Q: What stands out at this site on bacterial ribosome-binding factor A?

A: A loop phenylalanine, whose ring is surrounded by several side chains of the starting nanobody. Every structure and binding effect here is computed, not measured.

Q: The target sequence is: MLDYKRTDRIGALMQREISDILQRQIKDPRVGFCTVTHVEVSNDLRHAKVRVSIMGDENQRQNSMAGLKNAAGFIRREIGQRLSLRYTPEIRFIRDKSVDYILTVDKLLKEIETEYGKGARVKKLY
The starting nanobody is: QVQLVESGGGSVQAGGSLRLSCAASGSSFSRYAMGWYRQAPGKQRELVAAISTESKPDYADFVKGRFTISRDNAKNTVYLQMNSLKPEDTAVYYCKAVNRRATPGEDGYGYWGQGTQVTVSS

The two are predicted to dock like this:
Amino acid sequence: MLDYKRTDRIGALMQREISDILQRQIKDPRVGFCTVTHVEVSNDLRHAKVRVSIMGDENQRQNSMAGLKNAAGFIRREIGQRLSLRYTPEIRFIRDKSVDYILTVDKLLKEIETEYGKGARVKKLY
Amino acid sequence: QVQLVESGGGSVQAGGSLRLSCAASGSSFSRYAMGWYRQAPGKQRELVAAISTESKPDYADFVKGRFTISRDNAKNTVYLQMNSLKPEDTAVYYCKAVNRRATPGEDGYGYWGQGTQVTVSS
């Protein structure tokens, strides 16, 4: 019970500090428009999953993820200093995919329309 | 280099509308992707909407079709039309410009405006 409250508090602190680091200290041009939406810290405090919402097309989103991955070590070091942690959780960025599902469905429908055009035969849907 | 000045903030009752403007100084505005962030007291700055150099918009889920971002490259201005405002939308709204094709000697670092206050009362 008390351990989950500590991991929640650390997660909330990390979310705030990671957000500030991304705004003020990350200069990698691949990192575009993003927001940290959640930080989940493991019970042993060794790992943190950092969920990010990223705007842009798929190429821009992939570039942002690459830039975040490249910066993960720097961000971990900054977090350790800011929060005075004896052991700083390893950071992994995870893209929030709710918008991606909608875009994927739209892309599939567009490809079907382009491939089959007007008058596409129903038998090909099988 | 680009400088950004936000305007159009103010107080409004819930359900009302505001239009924010972000005027950019400098040539080359068309090379910048533009975005709006907001920050409520005690909260992190969060992305609201972004618009590509080709005027392709993208929105945070909490907008739910209430906000519209647009740009006018002839006026070096990006807009955020905010409809059906809720008290939860109360925040300082910041404009950001990102040059994803920075030349040598330039950082890819974004440029921020000073912010404009939006207050929505119930």
How do they meet?

A: Numbering sequentially along each chain, the binder's Ala33, Tyr37, Leu47, Ala50, Lys96 and Val98 enclose that ring, the target's Phe33. The binder's CDR3 loop reaches target Lys27.

Q: Take alanine 33 to serine in CDR1 and arginine 101 to serine in CDR3. Ala33 rests against target Phe33; Arg101 has no steady contact. Does the modelled complex tighten or loosen?

A: It tightens, making this the baseline, the best design so far. Ser33 keeps the ring contact, Ser101 remains free, and binder Tyr109 gains target Ile26. Neither substitution can be credited alone.

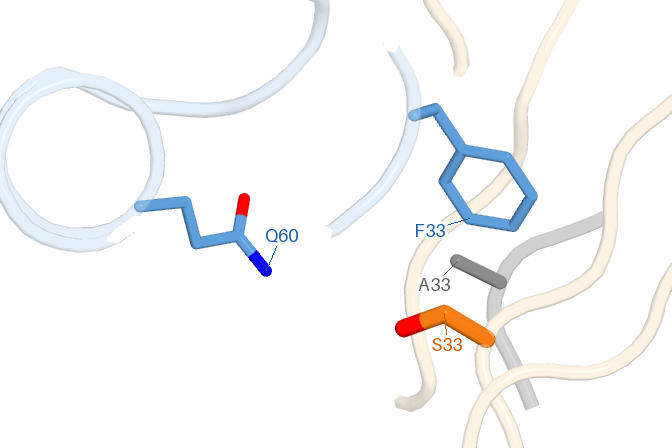
Alanine 33 to serine near target Phe33 and Gln60, with the old side chain gray, the new orange and target residues blue. Here and below, any dashes link polar atoms that lie close in one sampled model; the description keeps to bonds found in a majority of the models.

Q: Aspartate 107 to leucine and glycine 108 to arginine alter CDR3 residues that graze target Lys27, with Gly108 also near Pro29. Is predicted binding tightened or loosened?

A: Greatly loosened, by the look of it, with no reliable binding arrangement. Extra positive charge may sit badly beside that lysine.

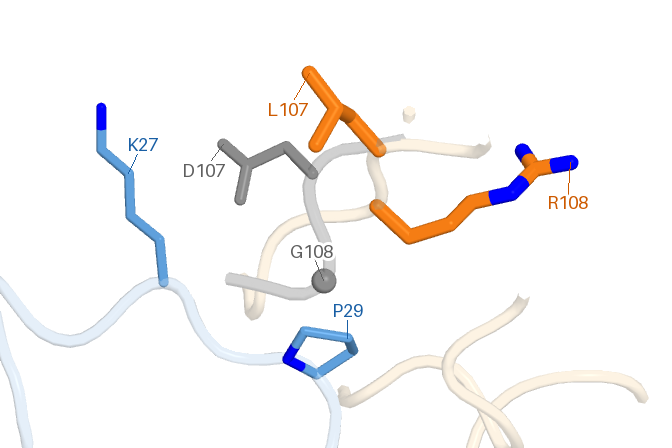
Aspartate 107 to leucine and glycine 108 to arginine, near target Lys27 and Pro29.

Q: Is modelled binding worse or better with alanine 50 to leucine in CDR2 and lysine 96 to tryptophan in CDR3? Both original residues touch target Phe33, and Ala50 also meets Met55.

A: Far worse, and the binder has no dependable placement. Two larger side chains probably crowd the ring.

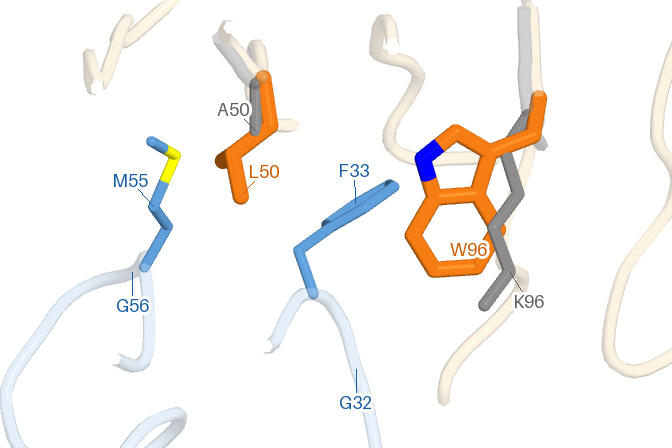
Alanine 50 to leucine and lysine 96 to tryptophan, near target Phe33 and Met55.

Q: Do lysine 96 to asparagine, beside target Phe33, and glycine 108 to aspartate, at the edge of target Lys27 and Pro29, improve binding, or are they a liability?

A: They're a severe predicted liability, leaving the docking uncertain. Asparagine may lack lysine's reach along the ring, or the loop may need glycine's flexibility.

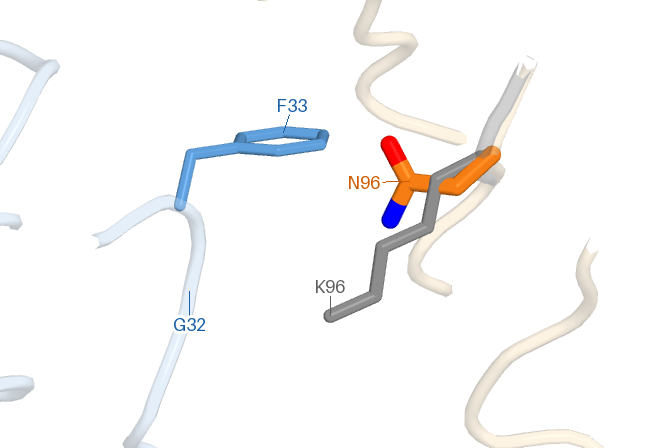
Lysine 96 to asparagine, near target Gly32 and Phe33.

Q: Consider serine 33 to leucine, against target Phe33, and arginine 100 to threonine, in CDR3 skimming target Pro29 through Gly32 and Gln60. Explain whether this mutant gains or loses affinity.

A: It loses much of its predicted affinity and finds no convincing fit. Leucine may be too large where alanine and serine both fit.

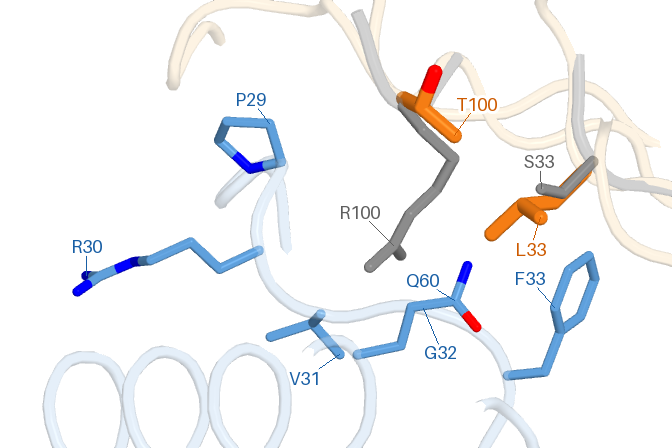
Serine 33 to leucine and arginine 100 to threonine, near target Pro29 through Phe33.

Q: In CDR1, methionine 34 to arginine and glycine 35 to methionine replace residues that only brush target Phe33. Does the computed complex tighten or loosen?

A: It loosens sharply, with no trustworthy geometry. Position 34 usually points into a nanobody's core, where charge is costly, and a side chain at 35 could obstruct the ring.

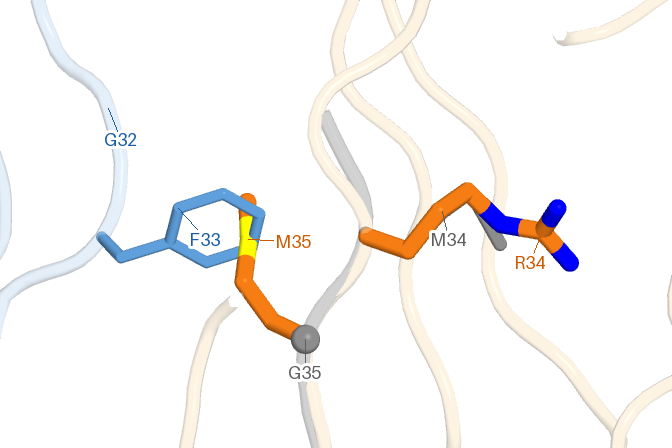
Methionine 34 to arginine and glycine 35 to methionine, near target Gly32 and Phe33.

Q: Tyrosine 59 to leucine changes a CDR2 residue faintly touching target Met55, and lysine 96 to phenylalanine changes one lying against target Phe33. Is binding tightened or loosened?

A: Much loosened, by the look of the prediction, which offers no secure placement. There may be no room for a ring at 96.

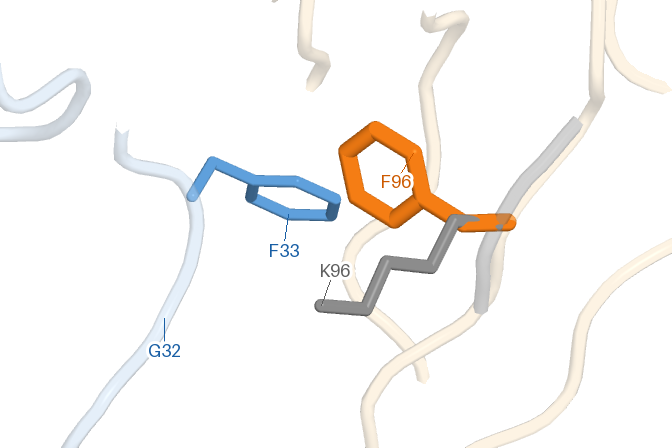
Lysine 96 to phenylalanine, near target Gly32 and Phe33.

Q: Is binding worse or better with glycine 35 to asparagine, bordering target Phe33, and tyrosine 109 to isoleucine? Tyr109 lies along target Arg24 through Lys27 and hydrogen-bonds to the Gln23 and Arg24 backbone.

A: Far worse in the model, and the docking is unresolved. Filling the space at 35 could explain it, though the substitutions can't be separated.

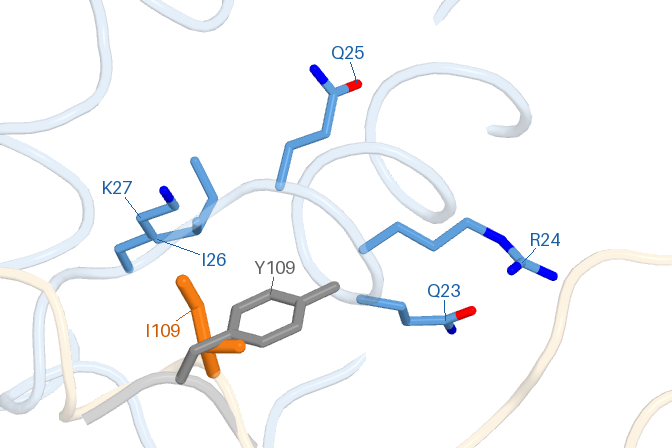
Tyrosine 109 to isoleucine, near target Gln23 through Lys27.

Q: Tyrosine 59 to leucine, near target Met55, now joins tyrosine 109 to phenylalanine, which removes the hydrogen-bonding hydroxyl. Improvement or liability?

A: Neither; it's about neutral in the prediction, and the baseline stays. Leu59 still grazes target Met55, while Phe109 retains only target Lys27. Those hydrogen bonds seem dispensable, and tolerance of Leu59 implicates Phe96 in the earlier loss.

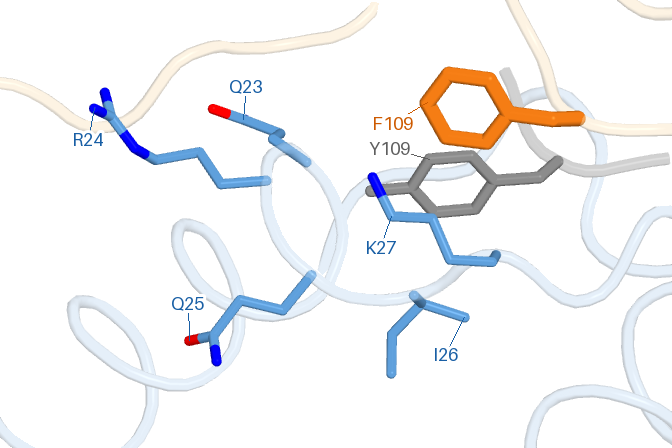
Tyrosine 109 to phenylalanine, near target Gln23 through Lys27.

Q: Explain whether lysine 96 to tyrosine, against target Phe33, with arginine 100 to glutamate, skirting the target's Pro29 loop, gains or loses affinity.

A: It loses predicted affinity heavily, with no credible arrangement. Aromatic bulk at 96 is again suspect, although the charge reversal may contribute.

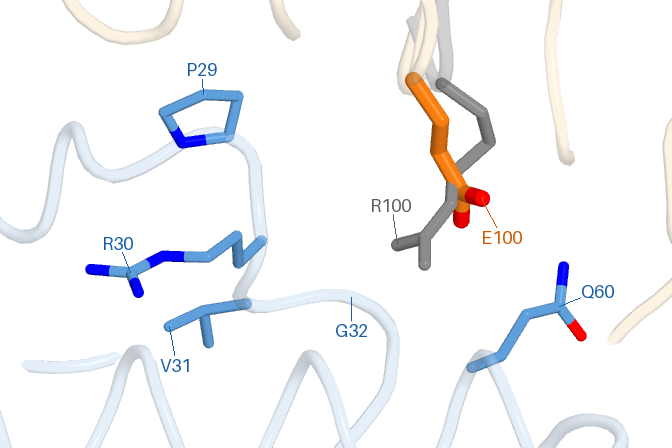
Arginine 100 to glutamate, near target Pro29 through Gly32 and Gln60.

Q: Do methionine 34 to phenylalanine and lysine 96 to histidine, respectively grazing and pressing on target Phe33, tighten or loosen the modelled complex?

A: They loosen it drastically, leaving the binder's position uncertain. Histidine probably can't mimic lysine's slender chain, and phenylalanine may strain the core.

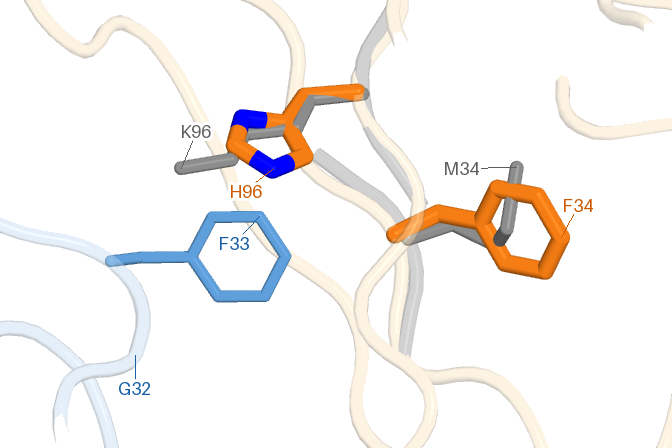
Methionine 34 to phenylalanine and lysine 96 to histidine, near target Gly32 and Phe33.

Q: With aspartate 58 to asparagine and tyrosine 109 to threonine, is binding tightened or loosened? In CDR2, Asp58 touches target Met55 and hydrogen-bonds to Gly56's backbone; Tyr109 spans target Gln23 through Lys27.

A: Markedly loosened, by the look of the model, with no settled fit. Asp58's charge may matter, since it pairs with target Arg61 in the starting design, but Thr109 could share the blame.

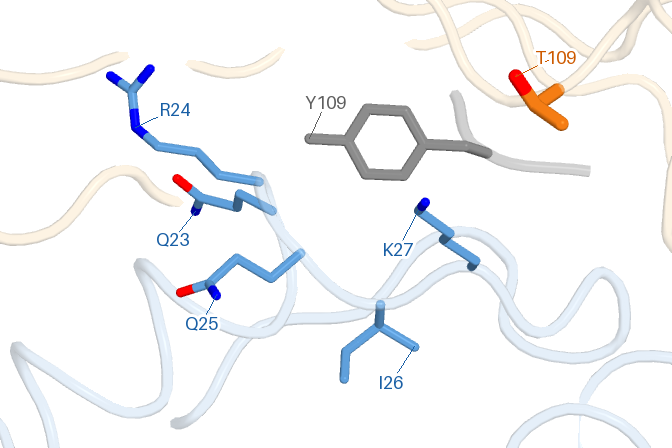
Tyrosine 109 to threonine, near target Gln23 through Lys27.

Q: Is binding worse or better with valine 98 to arginine and glycine 110 to phenylalanine, both in CDR3? Val98 touches target Phe33; Gly110 has no lasting contact.

A: Better, as predicted, and this becomes the baseline. Arg98 lies against target Gly32 and Phe33 and hydrogen-bonds to the Pro29 and Val31 backbone. Phe110 brushes target Gln23, Ile26 and Lys27, while binder Tyr109 releases Ile26. Arginine plausibly helps by covering the ring while reaching backbone carbonyls, though its effect isn't isolated.

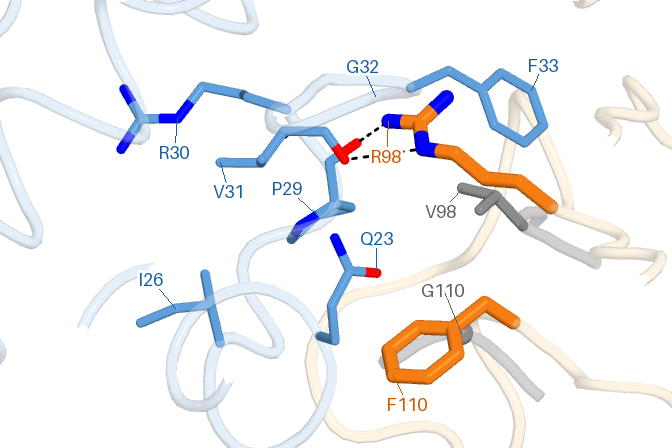
Valine 98 to arginine and glycine 110 to phenylalanine, near target Gln23, Ile26 and Pro29 through Phe33.

Q: Do tyrosine 59 to isoleucine, just touching target Met55, and phenylalanine 110 to glutamate, brushing target Gln23, Ile26 and Lys27, improve binding, or are they a liability?

A: They're a predicted liability. Ile59 keeps its faint contact, but Glu110 loses target Ile26. Binder Pro104 gains target Lys27 and Pro29, and Tyr109 hydrogen-bonds to target Asp28's backbone, evidently without compensating. Position 110 may prefer a nonpolar ring.

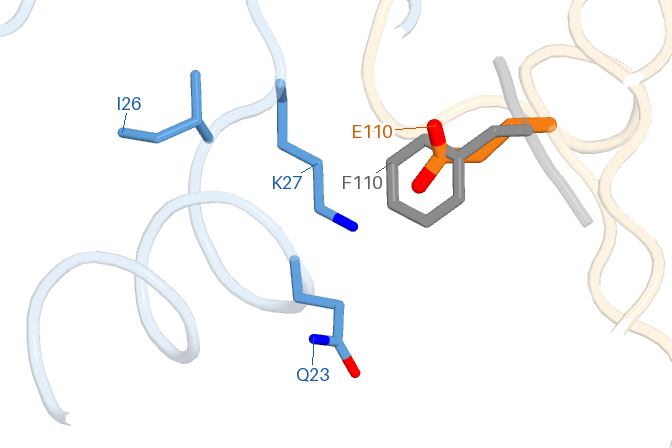
Phenylalanine 110 to glutamate, near target Gln23, Ile26 and Lys27.

Q: Explain whether alanine 50 to arginine, against target Phe33 and Met55, with phenylalanine 110 to threonine, near target Ile26, gains or loses affinity.

A: It loses a great deal of predicted affinity and has no reliable docking. Like leucine, arginine probably overfills position 50; losing the ring at 110 may compound that.

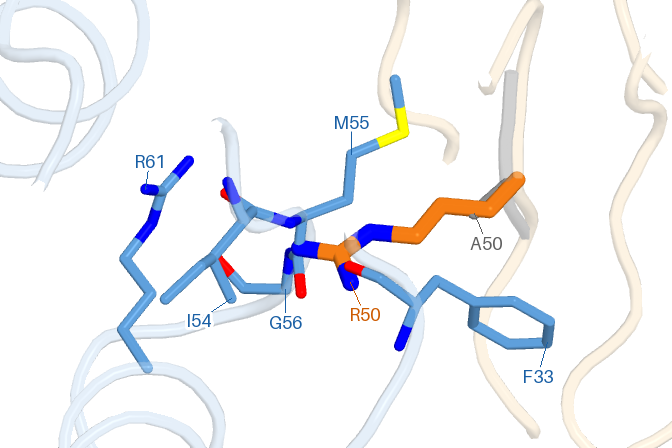
Alanine 50 to arginine, near target Phe33, Met55 and Arg61.

Q: Now Arg100 grazes target Gln60, and Tyr109 touches target Lys27. Do arginine 100 to threonine and tyrosine 109 to aspartate tighten or loosen the computed complex?

A: They tighten it and are carried forward. Thr100 skims target Pro29, Asp109 has no steady contact, and binder Tyr37 and Lys96 gain hydrogen bonds to target Gln23. Added negative charge may suit this basic region. Thr100's presence also points toward Leu33 as the earlier problem, although the baseline differs.

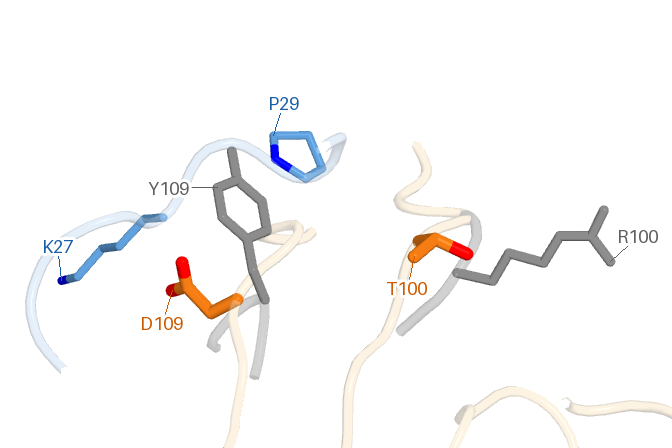
Arginine 100 to threonine and tyrosine 109 to aspartate, near target Lys27 and Pro29.

Q: With threonine 103 to aspartate and glutamate 106 to alanine, at CDR3 positions lacking steady contacts, is binding tightened or loosened?

A: Tightened, by the look of the prediction, so both stay. Each new residue grazes target Pro29, while those hydrogen bonds to target Gln23 disappear. The contacts don't explain the gain.

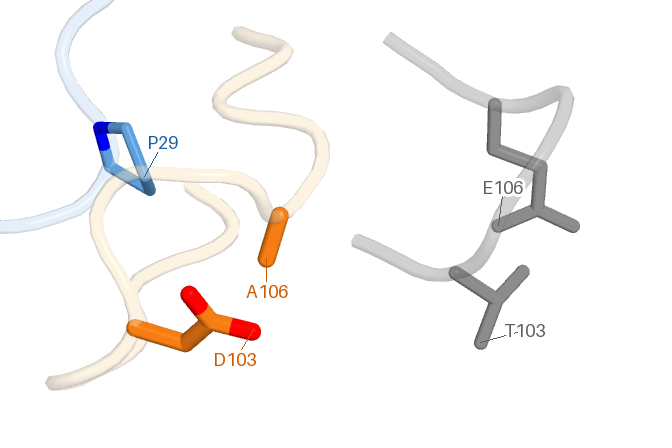
Threonine 103 to aspartate and glutamate 106 to alanine, near target Pro29.

Q: Which design is best overall?

A: That last mutant, predicted to bind far better than the start, with moderate confidence in its interface.
Its sequence is: QVQLVESGGGSVQAGGSLRLSCAASGSSFSRYSMGWYRQAPGKQRELVAAISTESKPDYADFVKGRFTISRDNAKNTVYLQMNSLKPEDTAVYYCKARNTSADPGADGDFYWGQGTQVTVSS

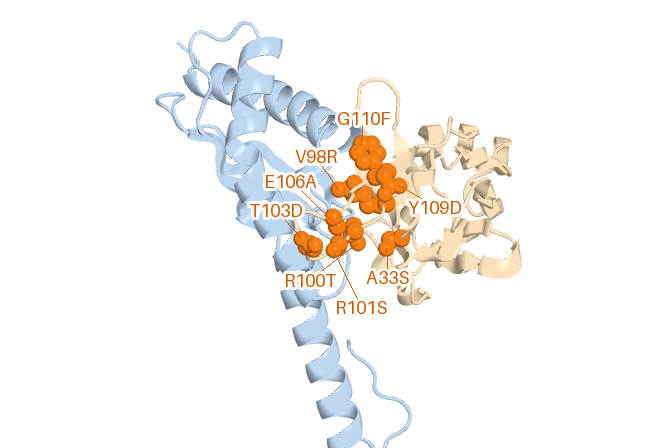
The final complex, with the target pale blue, the binder pale orange and side chains that differ from the start as orange spheres.

Q: What does this target want from a binder?

A: The predictions favor an uncrowded pocket for target Phe33: small residues at binder positions 33, 35 and 50, lined by Tyr37, Leu47 and Lys96. They favor Arg98 reaching the target loop's backbone, Phe110 against target Arg24 and Lys27, and Asp58 pairing with target Arg61. The untested framework residues Gln44, Arg45 and Trp112 hold the target helix from Gln15 to Gln23.

Positions 59, 100 and 109 accept some change. Although substitutions come in pairs, the predictions argue against enlarging the small pocket residues, replacing Met34 or Lys96, or adding positive charge beside target Lys27.